# Mutating a minibinder against pyrimidine/purine nucleoside phosphorylase

The target is pyrimidine/purine nucleoside phosphorylase from Paracidovorax citrulli.

Target sequence: MTTEKIDGVSVTARANVYFDGKCVSHGITFPDGTKKSVGVILPATLTFNTGAPEIMECVGGACEYKLDGTDAWVKSGEGDKFSVPGNSKFEIRVTEAYHYICHFG

Starting binder: MSRRRRERLIRRVKRQEDPVQGGFFALDRFYERRIALAERIIRRSSGRRRRRAERRLDILERQKQDMHIPYNNQSNKLAKILRALRA

Computed backbone of the complex, before any changes:
Amino acid sequence: MTTEKIDGVSVTARANVYFDGKCVSHGITFPDGTKKSVGVILPATLTFNTGAPEIMECVGGACEYKLDGTDAWVKSGEGDKFSVPGNSKFEIRVTEAYHYICHFG
Amino acid sequence: MSRRRRERLIRRVKRQEDPVQGGFFALDRFYERRIALAERIIRRSSGRRRRRAERRLDILERQKQDMHIPYNNQSNKLAKILRALRA
């Protein structure tokens, strides 16, 4: 099942802009204080460092990702989620706009 | 470019990655500890004390993200160079 909308959240109006605009996201805050982000990655191959563990949920397009210490690119399409350990990094490559929700922890 | 020169360049670039990643983790830990404290105060407080902690949490989250961006940009720049050298 692919998430189409998120209701009842505060959106941090100032965007996070990475990699000369190849990744743009907004923080969102739920009423209980839980924080996530929603974003788009445009066609590119990028590297992200991770502090806290993350779950990347695909809500549009697709990507391939490669976790640090692994040899293979893995596909993630609409409705798929993938986990990234904290204190690590991962690579992500996209050929069309990839739309995501990032869950922390 | 010869294989030996390419391998020397790869090693030089990889040496630059460690301080960038180490800096990212150190600053992320610094902010995470302070965010956890603010979150605990929010859970245990009401009224003005809670609202002050909520504002502090917003500031800390902003500062953490403002730090994450340049570190990720630099890590990505180094990773692009490595991918080009290994192609």

All structures and binding effects here are model predictions, and experiments might show otherwise.

## Trial 1: Phe25 to Asn, Asn72 to Ala, Asn76 to Asp

In the binder's first helix, Phe25 rests against target Asn87 and Ser88. In its second, Asn72 touches target Tyr18 and Phe19 and hydrogen-bonds to Asn49, while binder Asn76 bonds to the target's Thr47 backbone.

The three mutations give a large predicted loss. Asn25 keeps only Asn87 and Ala72 only Phe19, although Asp76 adds a bond to Thr47. Giving up the Asn49 bonds may be costly in this setting.

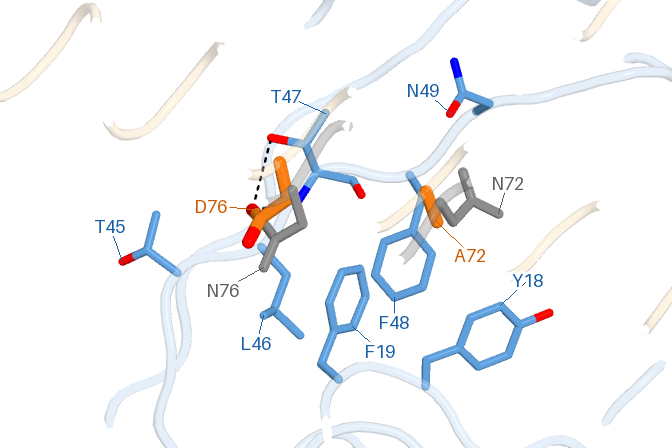
Asn76 to Asp and Asn72 to Ala near target Phe19, Thr47 and Asn49, with old side chains gray, new ones orange and target residues blue. Only one of the repeated predictions is pictured each time, with dashes for its possible hydrogen bonds; the text follows the consensus of the predictions, so the two can differ.

## Trial 2: Phe25 to Leu, Ile69 to Thr, Asn73 to Trp

Two second-helix residues change along with Phe25: Ile69, which lies against target Asn16 and Tyr18, and Asn73, which bonds to the target's Phe19 backbone.

A slight predicted loss follows. Leu25 misses target Ser88, Thr69 only grazes Tyr18, and Trp73 touches target Phe19 and Asp20 without the backbone bond. Thinner packing at position 69 may contribute.

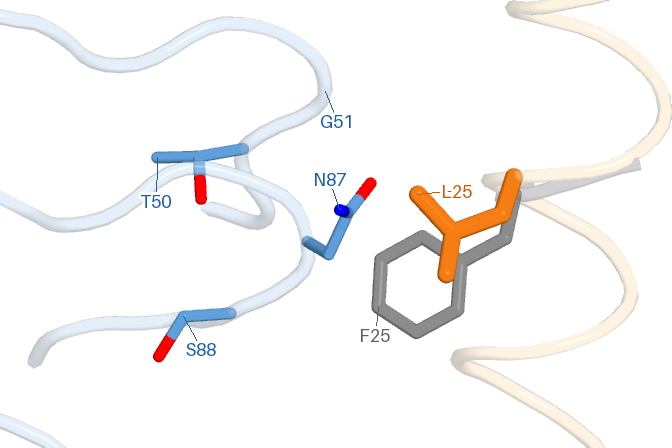
Phe25 to Leu beside target Asn87 and Ser88.

## Trial 3: Asp66 to Arg, Asn72 to Ala, Asn73 to Glu

Binder Asp66 forms a salt bridge with target Arg14, while Asn72 and Asn73 bond to target Asn49 and Phe19, respectively.

The predicted loss is large. Glu73 preserves the Phe19 contacts, but Arg66 puts a positive charge beside Arg14, and Ala72 drops both Asn49 bonds. Repulsion and lost bonding are both plausible causes.

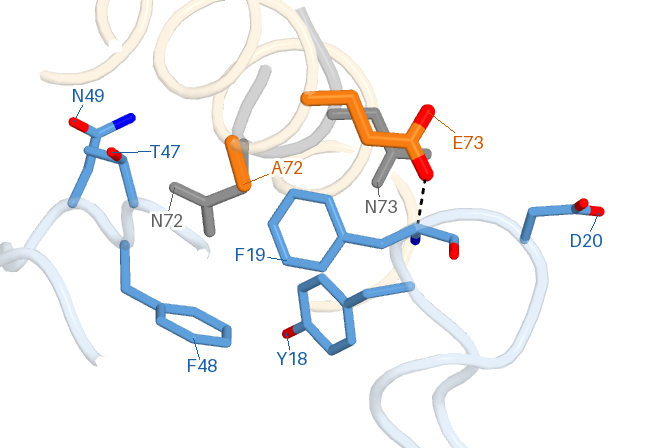
Asn72 to Ala and Asn73 to Glu near target Tyr18, Phe19 and Asn49.

## Trial 4: Asp28 to Asn, Arg29 to Asn, Ala84 to Glu

Binder Asp28 brushes target Gly51 and Ala52 from the first helix, whereas Arg29 and Ala84 have no lasting partner.

Predicted binding is essentially unchanged, and the mutations are set aside. Asn28 sits much as before, Asn29 skims target Asn87, and Glu84 stays clear, suggesting that these positions are peripheral.

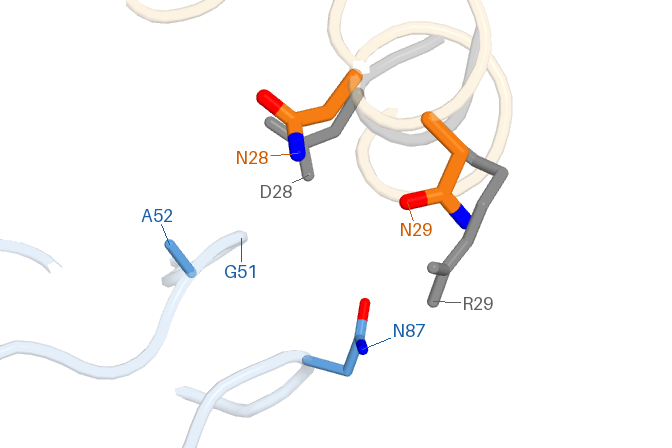
Asp28 to Asn and Arg29 to Asn near target Gly51, Ala52 and Asn87.

## Trial 5: Phe24 to Gln, Met67 to Phe, Ile69 to Gln

Binder Phe24 covers target Asn49 and Thr50, and Ile69 meets target Asn16 and Tyr18. Binder Met67 makes no stable contact.

This set brings a large predicted loss. Gln24 bonds to Asn49 but leaves Thr50, Gln69 trades Asn16 for a bond to the target's Val17 backbone, and Phe67 remains unengaged. The salt bridge to target Arg14 also disappears. The new hydrogen bonds may be poor compensation for nonpolar packing.

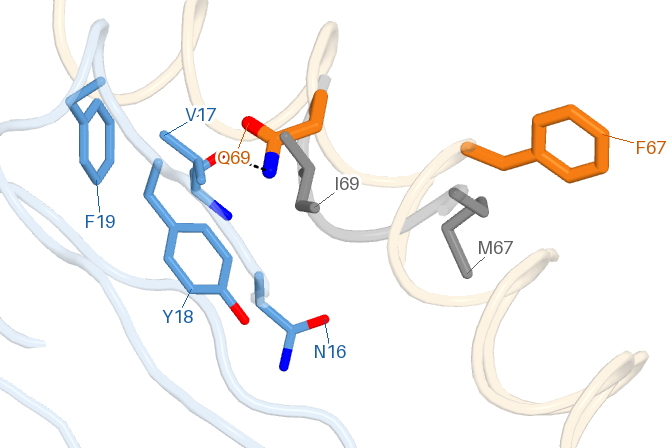
Ile69 to Gln and Met67 to Phe with target Asn16, Val17 and Tyr18.

## Trial 6: Phe25 to Gln, Ile69 to Trp, Asn76 to Gln

Binder Phe25 contacts target Asn87 and Ser88, Ile69 contacts target Asn16 and Tyr18, and Asn76 sits against target Phe19 and Leu46.

The prediction hardly moves. Gln25 bonds to the Asn87 backbone, Trp69 retains Tyr18, and Gln76 keeps asparagine's contacts. New contacts from binder Gln21 may offset those lost around Tyr18 and Phe19.

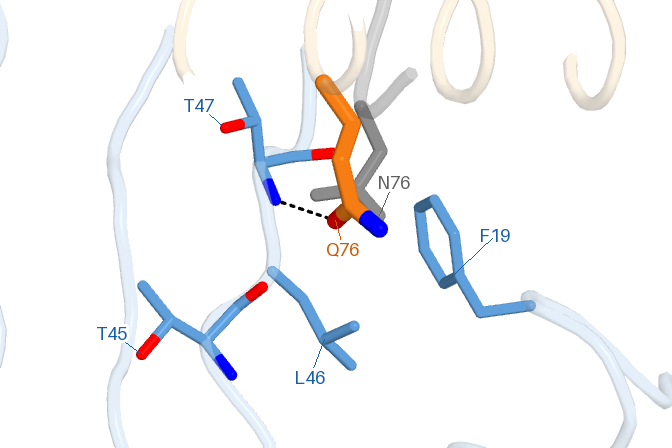
Asn76 to Gln beside target Phe19, Leu46 and Thr47.

## Trial 7: Phe24 to Gln, Phe25 to Ser, Arg83 to Tyr

The binder's adjacent phenylalanines cover target Asn49, Thr50, Asn87 and Ser88. Late in the second helix, Arg83 bonds to target Thr45 and pairs with Glu91.

The result is a large predicted loss. The binder cannot be placed reliably, so its new contacts are unknown. Removing two rings and a salt bridge may weaken the hold of both helices.

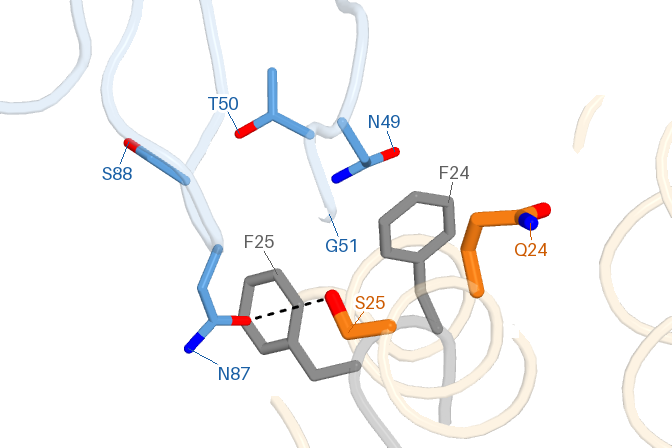
Phe25 to Ser and Phe24 to Gln with target Asn49, Thr50, Asn87 and Ser88.

## Trial 8: Phe25 to Asn, Arg48 to Ser, Lys80 to Glu

Of these binder residues, only Phe25 is firmly engaged, at target Asn87 and Ser88. Lys80 grazes target Thr45, and Arg48 lacks a partner.

There is no clear predicted gain or loss. Asn25 keeps Asn87, while Ser48 and Glu80 make no lasting contact. Binder Gln21 takes over Ser88, which may make the ring at position 25 dispensable.

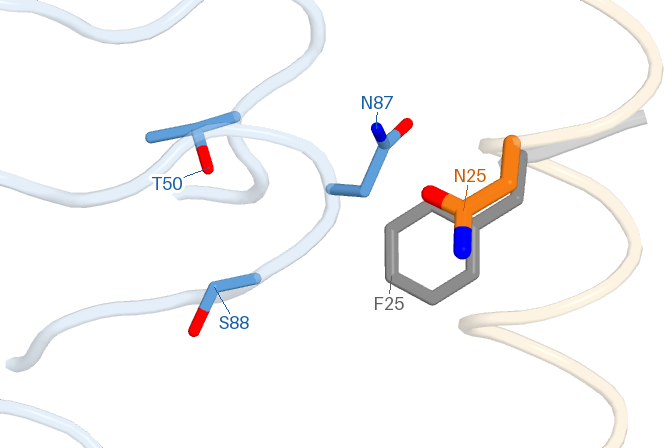
Phe25 to Asn beside target Asn87 and Ser88.

## Trial 9: Phe25 to Leu, Arg29 to Leu, Asn76 to Tyr

Binder Phe25, lying on target Asn87 and Ser88, changes together with the unengaged Arg29 and with Asn76, which bonds to the target's Thr47 backbone.

A predicted loss results. Leu25 retains Asn87 and Leu29 stays free. Tyr76 spreads across target Phe19, Thr45 and Leu46 but lacks the Thr47 bond, for which extra bulk seems a poor substitute.

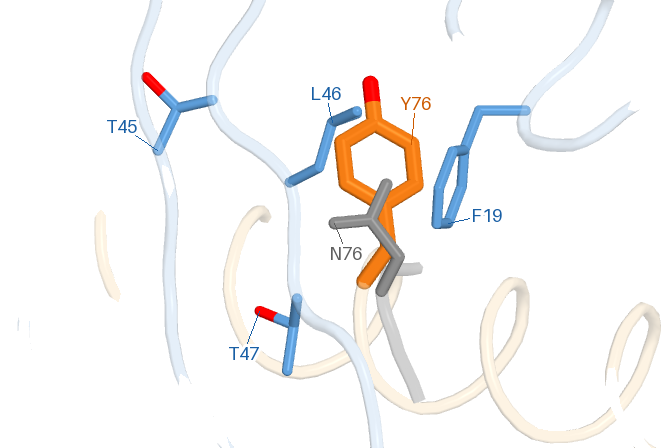
Asn76 to Tyr near target Phe19, Thr45, Leu46 and Thr47.

## Trial 10: Arg62 to Tyr, Tyr71 to Gln, Asn72 to Phe

Binder Arg62 lies against target Arg14 despite their like charges. Tyr71 skims target Asn49, to which binder Asn72 bonds twice.

Together the mutations cause a large predicted loss, with no dependable binding geometry. Phenylalanine may be too bulky for position 72, but there are no contacts to confirm this.

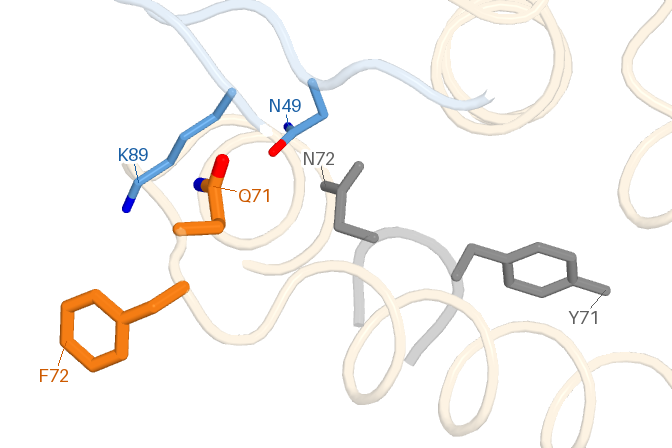
Asn72 to Phe and Tyr71 to Gln with target Asn49 and Lys89, the old binder superimposed on the new pose.

## Trial 11: Phe25 to Asn, His68 to Arg, Asn76 to Asp

The current lead is still the starting binder, whose Phe25 touches target Asn87 and Ser88 and whose Asn76 bonds to target Thr47. His68, in the second helix, has no regular partner.

This combination yields a predicted gain and becomes the current lead. Arg68 forms a salt bridge with target Glu54 and bonds to the Asn49 backbone, Asp76 adds packing and a second bond at Thr47, and Asn25 keeps Asn87. Trial 1 shares two of these mutations, so the difference lies in adding Arg68, keeping Asn72, or both.

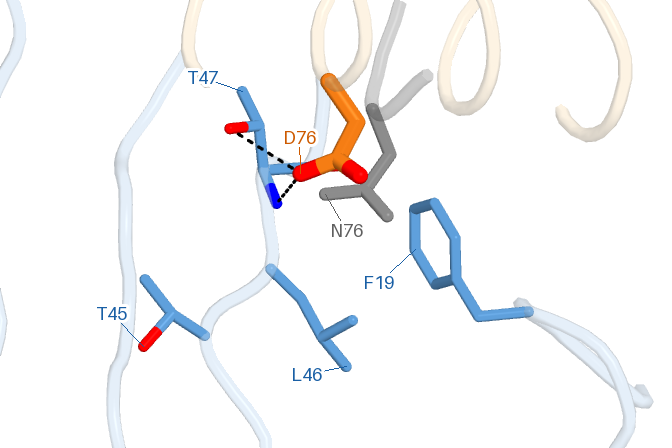
Asn76 to Asp beside target Phe19, Leu46 and Thr47.

## Trial 12: Arg12 to Leu, Pro19 to Gly, Gln65 to Asp

Binder Gln65 hydrogen-bonds to target Tyr18, while Arg12 and Pro19 in the first helix have no persistent contacts.

Predicted binding stays level, and the current lead stands. Asp65 exchanges the bond for packing against target Asn16, apparently an even trade. Leu12 and Gly19 remain unengaged.

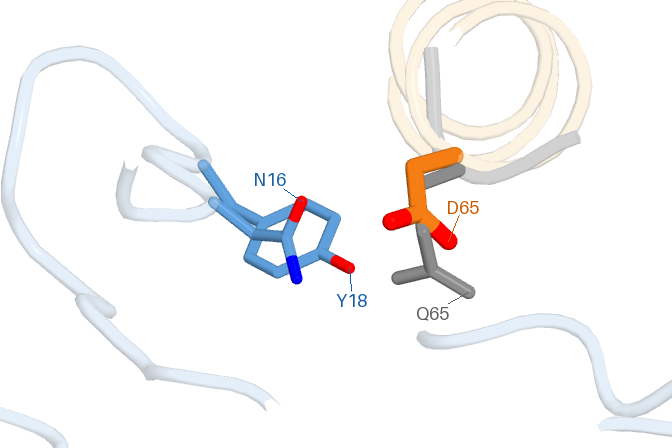
Gln65 to Asp near target Asn16 and Tyr18.

## Trial 13: Gln21 to Glu, Phe24 to Thr, Glu32 to Trp

In the first helix, Gln21 bonds to target Asn49 and the Ser88 backbone, Phe24 covers target Asn49 and Thr50, and Glu32 has no partner.

A large predicted loss follows, and the binder's placement becomes uncertain. Glutamate lacks glutamine's hydrogen-bond donor and threonine offers less surface than phenylalanine, so either could contribute.

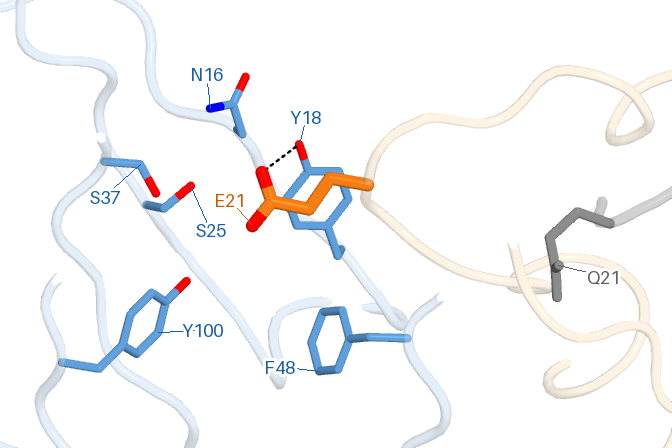
Gln21 to Glu with target Asn16, Tyr18 and Phe48, the old binder superimposed on the new pose.

## Trial 14: Arg68 to His, Asp76 to Asn, Lys80 to Gln

Binder Arg68 holds target Glu54 and Asn49, Asp76 bonds twice to target Thr47, and Lys80 now bonds to the target's Thr45 backbone.

Replacing them produces a predicted loss. His68 disengages, Asn76 keeps just one Thr47 bond, and Gln80 scarcely reaches Thr45. These lost polar contacts probably matter, though their shares cannot be separated.

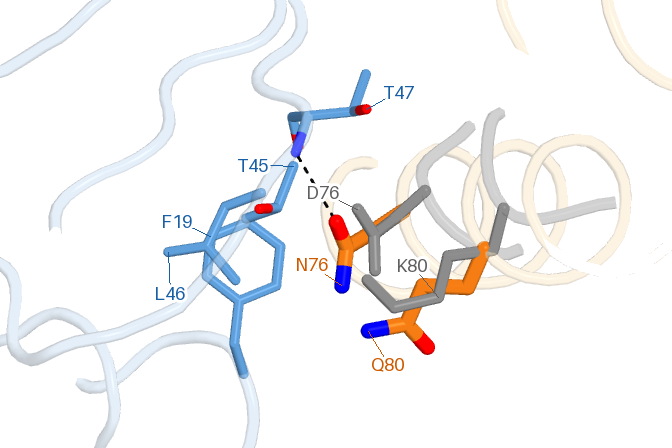
Asp76 to Asn and Lys80 to Gln near target Thr45 and Thr47.

## Trial 15: Gln65 to Asp, Asn72 to Ala

Binder Gln65 bonds to target Tyr18. Asn72 touches target Phe19 and Phe48 and bonds to the Asn49 backbone.

The pair gives a slight predicted gain and is carried forward. Asp65 only brushes target Asn16, while Ala72 fits against Tyr18 and Phe19 and bonds to Asn49 through its own backbone. Binder Arg68 picks up a bond to Tyr18. Unlike in trials 1 and 3, alanine preserves a link to Asn49, perhaps helped by the presence of Arg68.

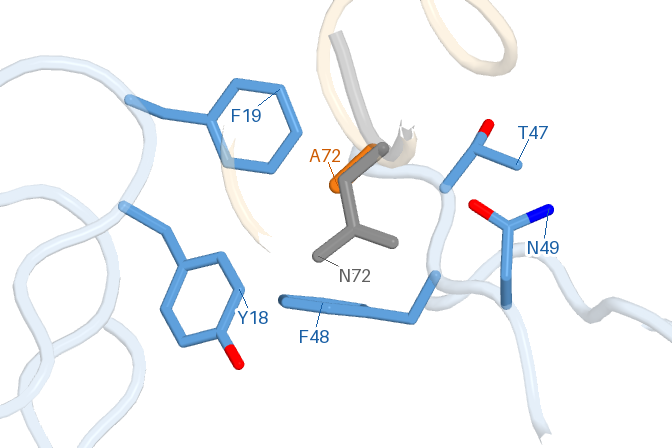
Asn72 to Ala among target Tyr18, Phe19, Phe48 and Asn49.

## Trial 16: Asn25 to Phe, Ile69 to Gln, Asp76 to Asn

In the current lead, Asn25 bonds to target Asn87, Ile69 leans on target Tyr18, and Asp76 bonds twice to target Thr47.

The outcome is a predicted loss. Phe25 hardly meets Asn87, Asn76 gives up one Thr47 bond, and binder Gln21 loses its bond to target Ser88. Gln69 again bonds to target Val17, seemingly too little to compensate.

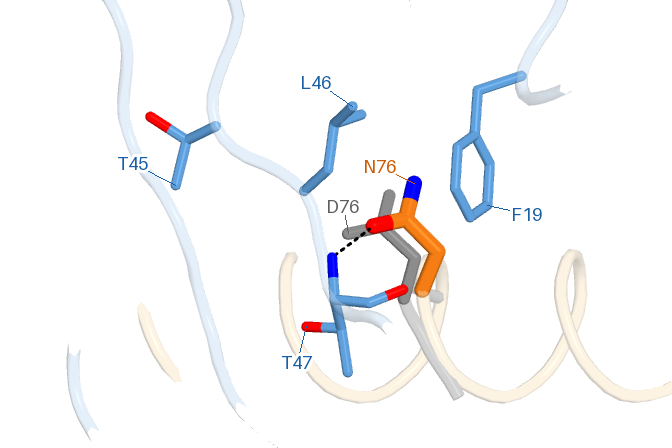
Asp76 to Asn beside target Phe19, Leu46 and Thr47.

## Trial 17: Asp66 to Gln, Pro70 to Tyr, Asn73 to Tyr

Along the second helix, Asp66 pairs with target Arg14, Pro70 lacks a partner, and Asn73 now only grazes target Phe19.

A slight predicted gain makes this the current lead. Gln66 and Tyr70 have no stable contacts and Tyr73 merely skims Phe19, so their own contacts do not explain the result. Removing proline may regularize the helix, which would fit the new packing of binder Ile69 against target Asn16 and binder Ala72 against target Phe48.

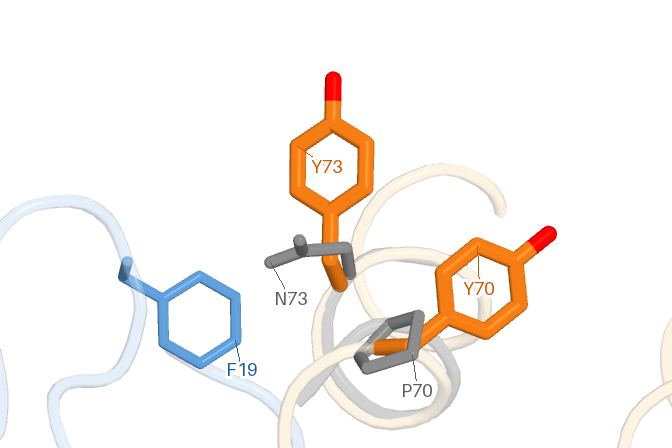
Asn73 to Tyr and Pro70 to Tyr with target Phe19.

## Trial 18: Arg40 to Ala, Tyr73 to Glu, Asp76 to Asn

Binder Arg40 is unengaged, Tyr73 lightly touches target Phe19, and Asp76 bonds twice to target Thr47.

Predicted binding is about the same, so the mutations are not kept. Ala40 stays free and Glu73 rests on Phe19. Here Asn76 retains both Thr47 bonds, suggesting that bonding matters more than charge at this position.

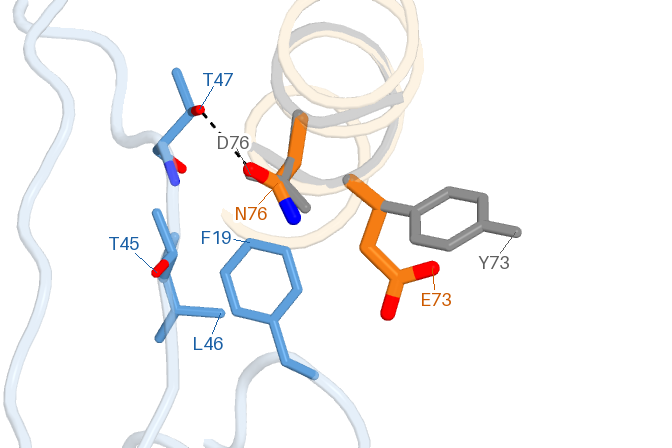
Asp76 to Asn and Tyr73 to Glu near target Phe19 and Thr47.

## What the target wants from a binder

The best design comes from trial 17 and shows a large predicted gain over the start, with a confidently modelled interface. It carries Phe25 to Asn, Gln65 to Asp, Asp66 to Gln, His68 to Arg, Pro70 to Tyr, Asn72 to Ala, Asn73 to Tyr and Asn76 to Asp.

Final binder: MSRRRRERLIRRVKRQEDPVQGGFNALDRFYERRIALAERIIRRSSGRRRRRAERRLDILERQKDQMRIYYAYQSDKLAKILRALRA

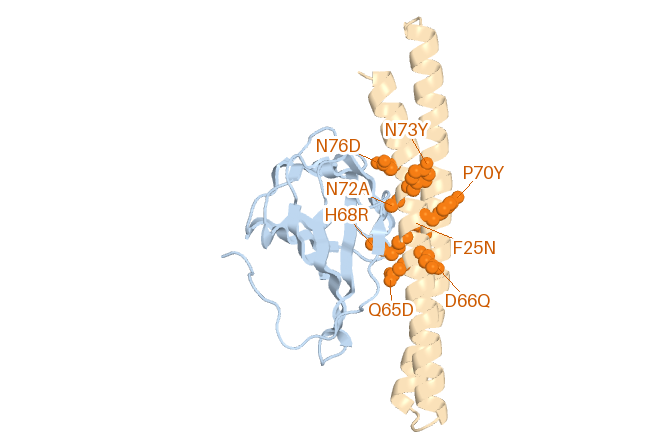
The final complex, with the target pale blue, the binder pale orange and side chains that differ from the start as orange spheres.

Because the mutations come in groups, preferences at single positions are inferred. On the first helix, the predictions favor Gln21 linking target Asn49 and Ser88, and a ring at position 24 over target Asn49 to Gly51. Position 25 can be polar.

On the second helix, they favor Arg68 reaching target Glu54, a nonpolar residue at 69 against target Tyr18, a small residue at 72 that stays bonded to target Asn49, and a compact hydrogen-bonding side chain at 76 for target Thr47. Binder Glu17, Glu61 and Arg83 add salt bridges to target Lys89, Lys35 and Glu91, respectively.

The predictions disfavor designs with polar replacements for binder Phe24, glutamine at 69, aromatic bulk at 72 or 76, or arginine at 66 beside target Arg14.